# Side-chain changes in a minibinder against a UmuC domain protein

This site on a bacterial UmuC domain-containing protein poses a mixed chemical problem. A binder has to cover aromatic and aliphatic side chains while also accommodating loops rich in arginine and lysine, whose charges need water or polar partners.

Target sequence: MDNTQKYAVIDLKSFYASVECILRKLDPLNTNLVVADESRTEKTICLAVSPALRSYNISGRLRLFELIQKVKTINYERLKIAKYFSAKSYNHLELINNPNLELDYIVAKPRMSTYIDYSSKISVFI

Starting binder, a helical design of 87 residues: QSPFEIFINAARAGGLTEAELKRLFLQGADEVMEMFSQEDKESEANPDGDEALEAEDERRENEAFDMNDLMWTVYLKALAEIAKANQ

Computed backbone of the complex, before any changes:
């Protein structure tokens, strides 16, 4: 009997991003997602950056404009190899298997009370 | 006394319900969100990108992130203690 089959492995640095993935029925380990209120200012702080997005050497502690700049740089390098992009993707597995996909990400608005409600349902590394 | 200190003291004393713990955590979360909001306002007030002001902004940003991490750590530990007490 596997009593652990419903646990998700989520580190504390990406907790908000993992909840936002789960609410969208997306894989929290392979979805590019950031939690930030983009309606405020591009200088606003990103509250969380998903593990997939951090795998592109993107800091877990940054402002939204820094993320935008970093992604533009990454896509500039990808375009030099691919020559063109056929579509955008926020799915890390798709991106590593298809160089003609432009790296994209989801921007989720913060919902602190929702994250608290999910805290007892999600395994979090401390 | 900050919401963080209230949270820690309540967790150490025991006797919190899960509902009370969530209420205390929301108070601390509001404080952390205000720290982030204040950083957004101060960043907008530094249009020239003064290097000394940028270093201070980065320090305050890290303090806000550190506080957020600590609140979650304390909250999850307290939640685990409540779960143990109910077994």
């Amino acid at each position: 009997m596997d009593n652990t089959q419903k646990y998700a492995v989520i580190d504390l640095k990406s907790f908000y991003a993992s909840v936002e993935c789960i609410l969208r029925k997306l894989d929290p380990l392979n979805t590019n997602l950031v939690v930030a209120d983009e309606s405020r200012t591009e200088k606003t702080i990103c509250l969380a950056v998903s593990p997939a997005l951090r795998s592109y050497n993107i800091s877990g502690r940054l402002r939204l404009f820094e993320l935008i700049q970093k992604v533009k740089t990454i896509n500039y390098e990808r375009l030099k190899i691919a020559k063109y992009f056929s579509a955008k993707s926020y799915n890390h597995l798709e991106l590593i298997n298809n160089p003609n996909l432009e790296l994209d990400y989801i921007v989720a608005k913060p919902r602190m009370s929702t994250y608290i409600d999910y805290s007892s349902k999600i395994s979090v590394f401390i | 006394q900050s919401p963080f200190e209230i949270f820690i003291n309540a967790a150490r004393a025991g006797g919190l319900t899960e509902a009370e713990l969530k209420r205390l955590f929301l108070q601390g979360a509001d404080e952390v969100m205000e720290m982030f909001s204040q950083e957004d306002k101060e960043s907008e007030a530094n249009p020239d990108g003064d290097e000394a002001l940028e270093a201070e902004d980065e320090r305050r940003e890290n303090e806000a992130f550190d506080m957020n991490d600590l609140m979650w750590t304390v909250y999850l530990k307290a939640l685990a203690e409540i779960a143990k007490a109910n077994q």

All structures and shifts in binding described here come from computation, not experiment. Each candidate alters the binder and is compared with the current lead, initially the starting design.

## Asparagine 68 to valine, tryptophan 72 to tyrosine

On binder helix 3, Asn68 and Trp72 both hydrogen-bond to target Tyr16, and Trp72 also lies against target Leu12, Phe15, Tyr115, Ile116 and Ser119. Predicted affinity falls. No reliable pose emerges; lost packing or hydrogen bonding could be responsible.

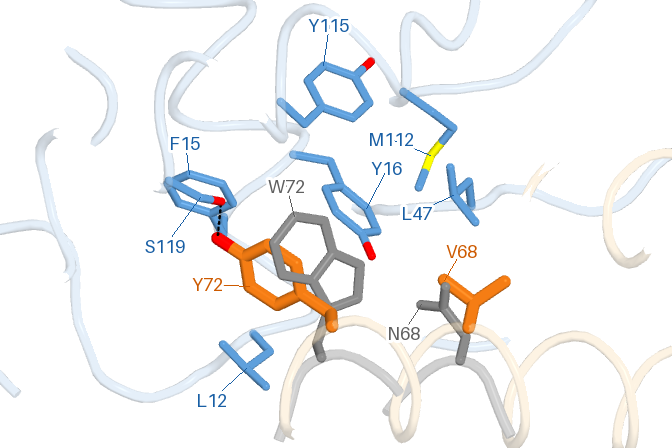
Asparagine 68 to valine and tryptophan 72 to tyrosine, with old side chains gray, new ones orange, and target residues including Phe15 and Tyr16 blue. Here and below, any dashes link polar atoms that lie close in one sampled model; the description keeps to bonds found in a majority of the models.

## Serine 37 to histidine

Ser37, on binder helix 2, hydrogen-bonds to target Arg40. The candidate is superior by the score and becomes the current lead. His37 rests against Arg40, perhaps offering the arginine a broader surface. Elsewhere, binder Lys22 gains a hydrogen bond to target Ser120.

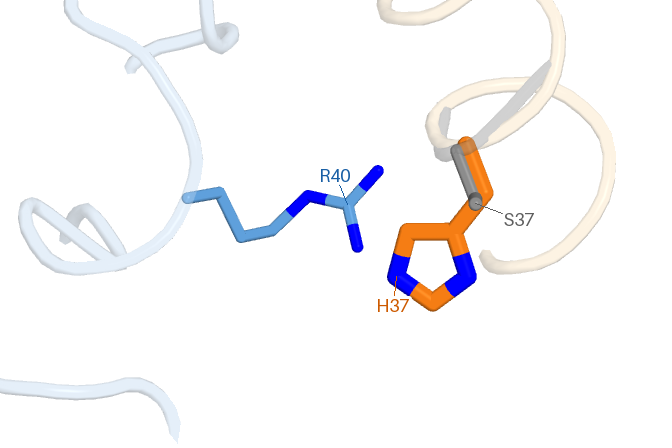
Serine 37 to histidine, beside target Arg40.

## Glutamate 39 to isoleucine

Binder Glu39, on helix 2, only grazes target Arg63. Computed binding is essentially unchanged, and the lead stays. Isoleucine is just as peripheral, suggesting that the charge contributes little in this lead.

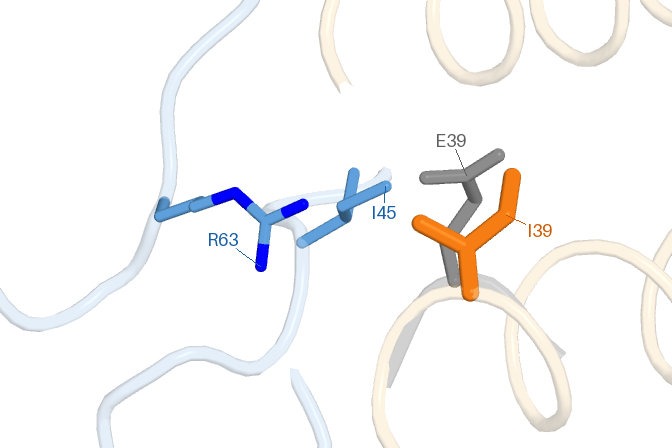
Glutamate 39 to isoleucine, near target Ile45 and Arg63.

## Leucine 26 to glutamate, phenylalanine 36 to leucine

Along binder helix 2, Leu26 covers target Met112 and Ile116, while Phe36 covers target Ile45 and Leu47. Predicted affinity falls steeply, leaving no dependable pose. Putting charge against one hydrophobic patch and shrinking the cover on another may both be costly.

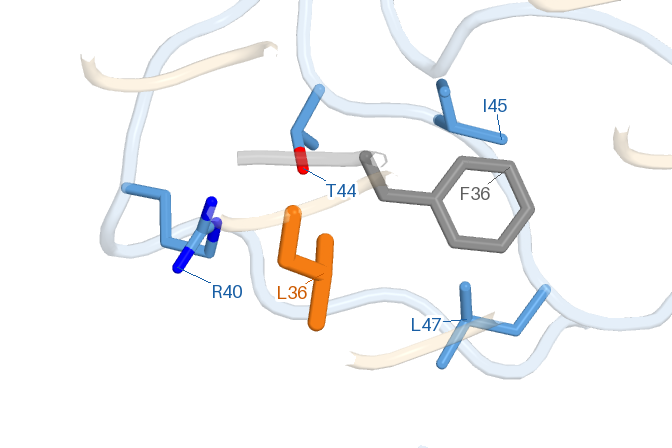
Phenylalanine 36 to leucine, with target Ile45 and Leu47.

## Asparagine 62 to threonine

Binder Asn62 hydrogen-bonds from helix 3 to target Arg61. This change is expected to hurt. Threonine makes only glancing contact, probably because it is too short to keep the bond.

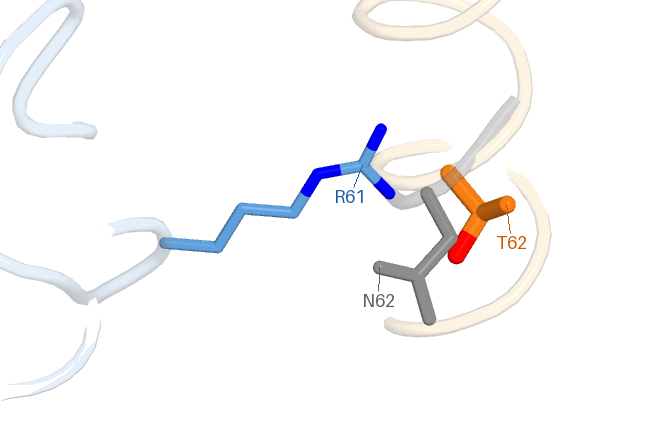
Asparagine 62 to threonine, beside target Arg61.

## Leucine 26 to alanine, aspartate 40 to asparagine

Binder Leu26 touches target Met112 and Ile116; Asp40, on the same helix, forms a salt bridge with target Arg40 and a hydrogen bond with Thr44. Computed binding goes down sharply, and the pose is uncertain. Either the lost hydrophobic surface or the lost charge could explain it.

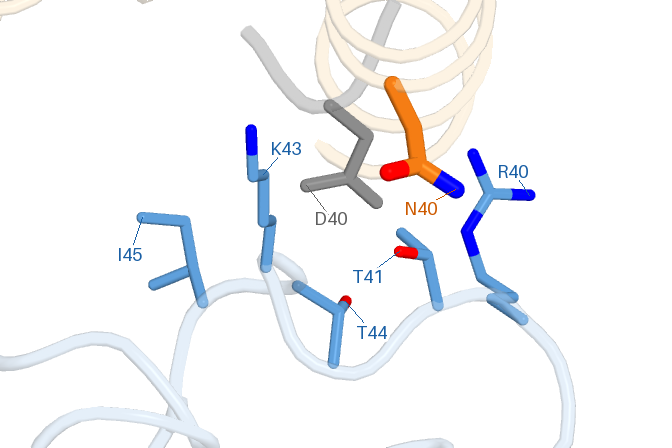
Aspartate 40 to asparagine, overlaid on the earlier pose near target Arg40 and Thr44.

## Tryptophan 72 to tyrosine

Binder Trp72 spans the target patch from Leu12, Phe15 and Tyr16 across to Ser119. Tyrosine alone is far inferior by the score. The binder cannot be placed reliably; a smaller ring with a polar tip plausibly fills this patch poorly.

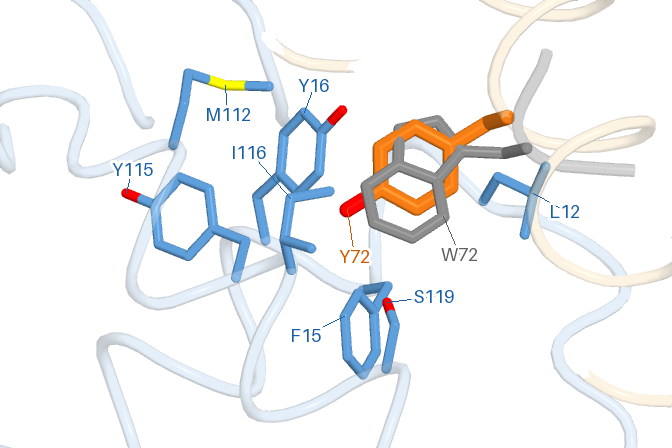
Tryptophan 72 to tyrosine, among target Leu12, Phe15, Tyr16 and Ile116.

## Aspartate 69 to histidine

Asp69, on binder helix 3, makes a salt bridge with target Arg61. Predicted affinity falls a long way, with no trustworthy pose. Since this is the only change, the charge pair is likely important, though histidine's bulk may also interfere.

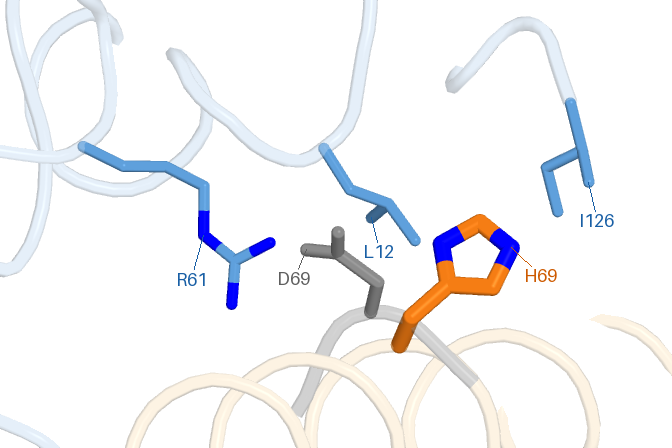
Aspartate 69 to histidine, near target Leu12, Arg61 and Ile126.

## Methionine 33 to serine, phenylalanine 65 to glutamate

Met33 on binder helix 2 meets target Leu47, and Phe65 on helix 3 lies against target Ile45 and Arg61. The pair is expected to hurt badly. No clear pose results, possibly because both changes replace hydrophobic packing with polar groups.

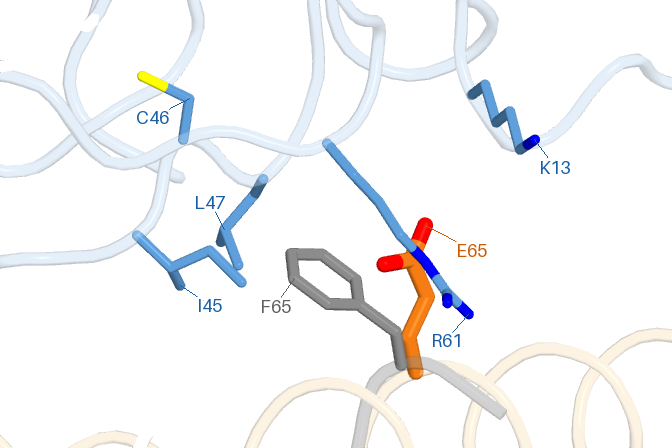
Phenylalanine 65 to glutamate, with target Ile45, Leu47 and Arg61.

## Serine 43 to glycine, leucine 76 to proline

Ser43 on binder helix 2 touches target Lys43 and makes a backbone hydrogen bond to it; Leu76 on helix 3 brushes target Leu12. Computed binding goes down heavily, and the placement is unresolved. Glycine and proline both tend to destabilize helices, so the fold may suffer.

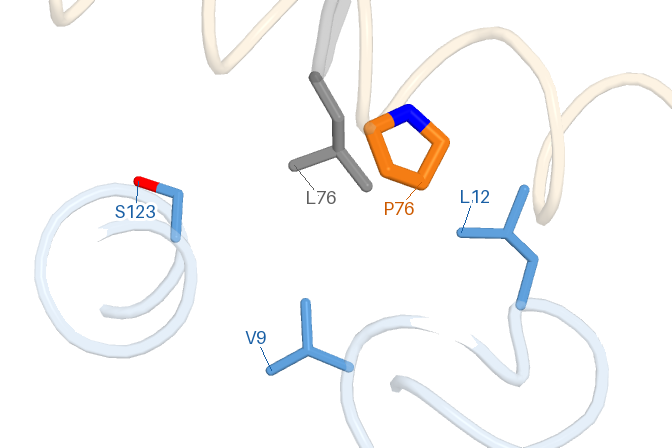
Leucine 76 to proline, overlaid on the earlier pose near target Val9, Leu12 and Ser123.

## Glutamate 44 to arginine, leucine 79 to asparagine

Glu44 on binder helix 2 contacts target Thr41, while Leu79 on helix 3 skims target Ser119, Ser120 and Ser123. By the score, this candidate is greatly inferior, and it lacks a credible pose. Such modest contacts do not explain the drop, although repulsion from target Arg40 and Lys43 might contribute.

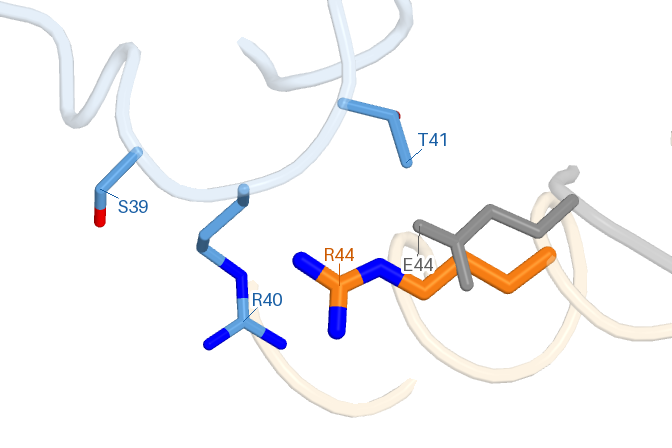
Glutamate 44 to arginine, near target Ser39, Arg40 and Thr41.

## Glutamate 44 to aspartate

Binder Glu44, against target Thr41, is shortened with its charge intact. Predicted affinity holds about level, and the change is not kept. Asp44 forms a salt bridge with target Lys43 instead, apparently an even trade.

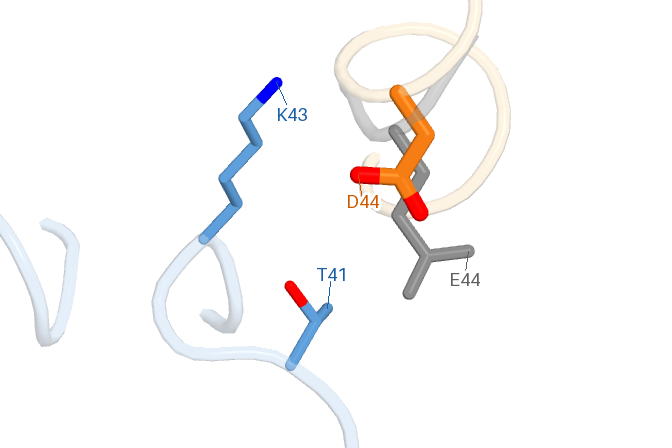
Glutamate 44 to aspartate, with target Thr41 and Lys43.

## Alanine 13 to asparagine, tryptophan 72 to proline

Ala13 on binder helix 1 has no consistent target contact, whereas binder Trp72 covers the patch around target Phe15. Computed binding goes far down, without a settled pose. Proline is the likelier cause, since it removes the ring and can kink helix 3, but its effect is not isolated.

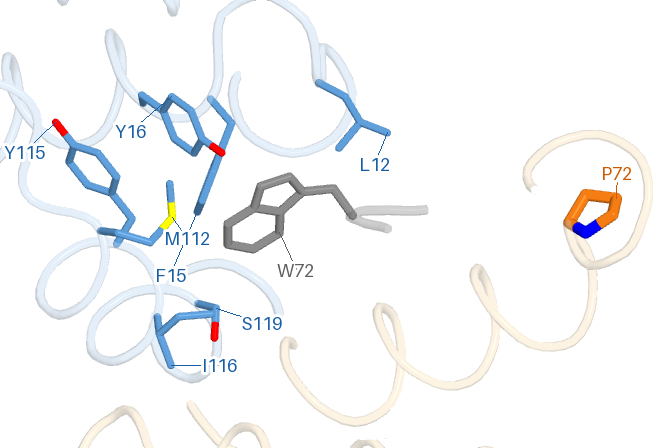
Tryptophan 72 to proline, overlaid on the earlier pose near target Leu12, Phe15 and Tyr16.

## Glutamate 61 to lysine

Glu61 on binder helix 3 touches target Ile45 and forms a salt bridge with Arg63. Predicted affinity rises greatly, making this the current lead. Lys61 keeps the Ile45 contact, lies along target Arg61 and hydrogen-bonds to its backbone. Binder Asp40 also gains a bond to the backbone of target Ile45. A closer fit to these loops seems to outweigh the lost salt bridge.

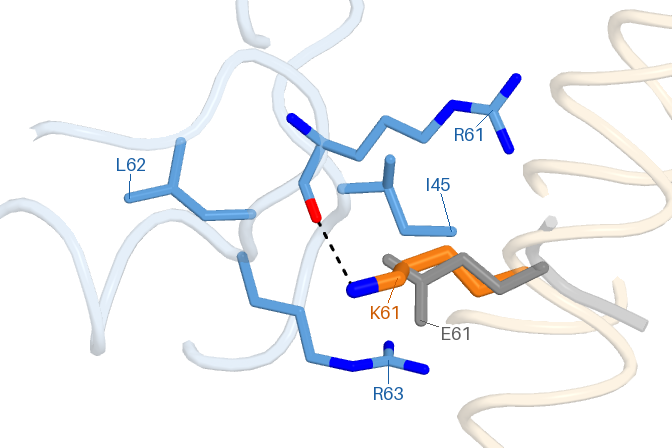
Glutamate 61 to lysine, with target Ile45, Arg61 and Arg63.

## Tryptophan 72 to leucine, leucine 76 to phenylalanine

Binder Trp72 fills the patch around target Phe15 and hydrogen-bonds to Tyr16; Leu76, one helical turn along, hardly reaches target Leu12 and Ser119. Together the changes are expected to help, and both carry forward. Leu72 retains target Leu12, Phe15 and Tyr16, while Phe76 engages target Leu12, Phe15, Ser119 and Val124. The new ring may compensate for the smaller residue at 72, though neither change can be credited alone.

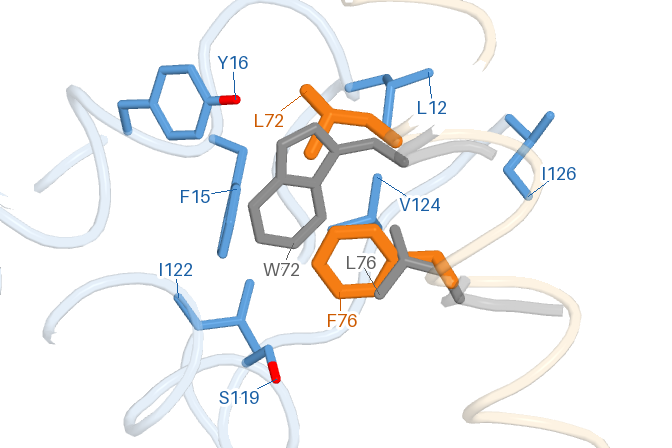
Tryptophan 72 to leucine and leucine 76 to phenylalanine, with target Leu12, Phe15, Tyr16 and Val124.

## Lysine 22 to tyrosine

Lys22 on binder helix 2 leans on target Ile116 and hydrogen-bonds to its backbone. The candidate is far inferior by the score. Tyrosine finds no lasting contact, the pose shifts, and binder Phe25 and Leu26 lose target Met112 and Ser113, respectively. The flexible lysine probably helps anchor this end of the helix.

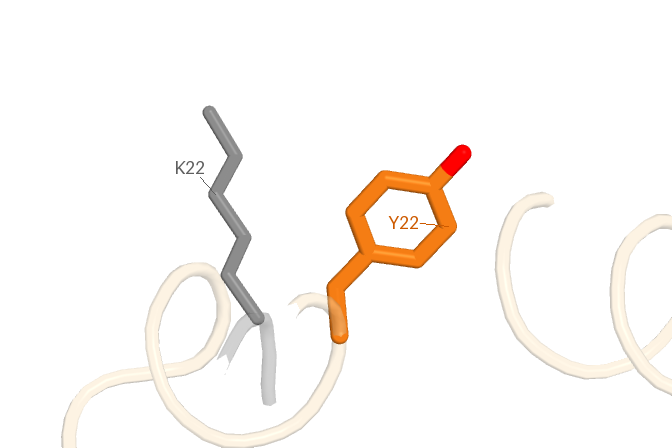
Lysine 22 to tyrosine, with the old binder overlaid on the new pose and no target residue close enough to draw.

## Glutamate 39 to threonine, aspartate 40 to glutamate

In the current lead, binder Glu39 touches target Ile45 and pairs with Arg63. Binder Asp40 pairs with target Arg40 and hydrogen-bonds to Thr44 and the Ile45 backbone. Computed binding goes up, and both changes are kept. Thr39 hydrogen-bonds to Arg63, while Glu40 loses those hydrogen bonds but keeps the salt bridge and contacts target Thr41, Lys43 and Thr44. The pair may suit the loop's shape better, but their separate shares are unknown.

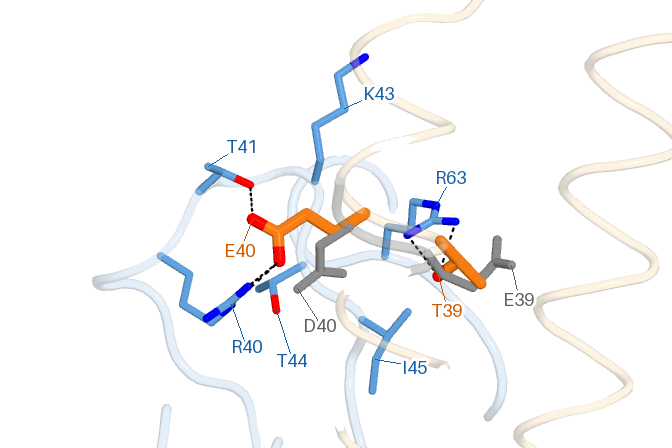
Glutamate 39 to threonine and aspartate 40 to glutamate, with target Arg40, Lys43, Thr44 and Arg63.

## The final design and what the target favors

The best design overall is far superior to the start by the score. It carries His37, Thr39, Glu40, Lys61, Leu72 and Phe76.

Final sequence: QSPFEIFINAARAGGLTEAELKRLFLQGADEVMEMFHQTEKESEANPDGDEALEAEDERRKNEAFDMNDLMLTVYFKALAEIAKANQ

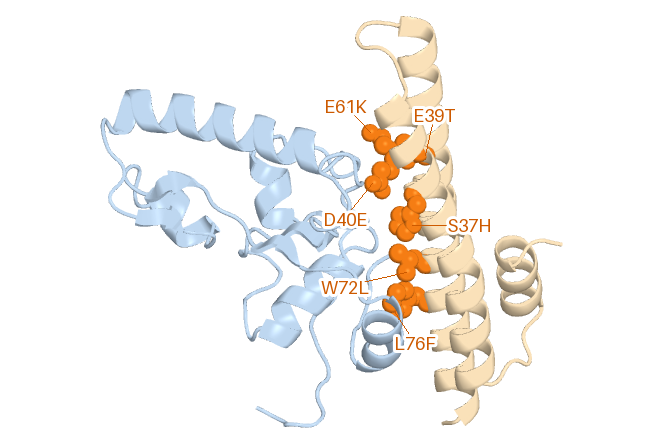
The final complex, with the target pale blue, the binder pale orange and side chains that differ from the start as orange spheres.

The predictions favor hydrophobic cover from two binder helices: Leu26 against target Met112 and Ile116; Met33, Phe36 and Phe65 around target Ile45 and Leu47; and Leu72 together with Phe76 over target Leu12 and Phe15. Support for these positions comes mostly from paired changes.

Among the binder's polar residues, they favor specific partnerships over blanket negative charge: an acid at 40 and histidine at 37 for target Arg40, Asp69 and Asn62 for target Arg61, Lys61 for that arginine's backbone, and Lys22 near target Ile116 and Ser120. Binder position 39 tolerates varied chemistry, and 44 accepts either acid.

They disfavor tyrosine at binder positions 22 and 72, histidine at 69 and threonine at 62. Less directly, they argue against polar replacements on the hydrophobic face and proline within helix 3.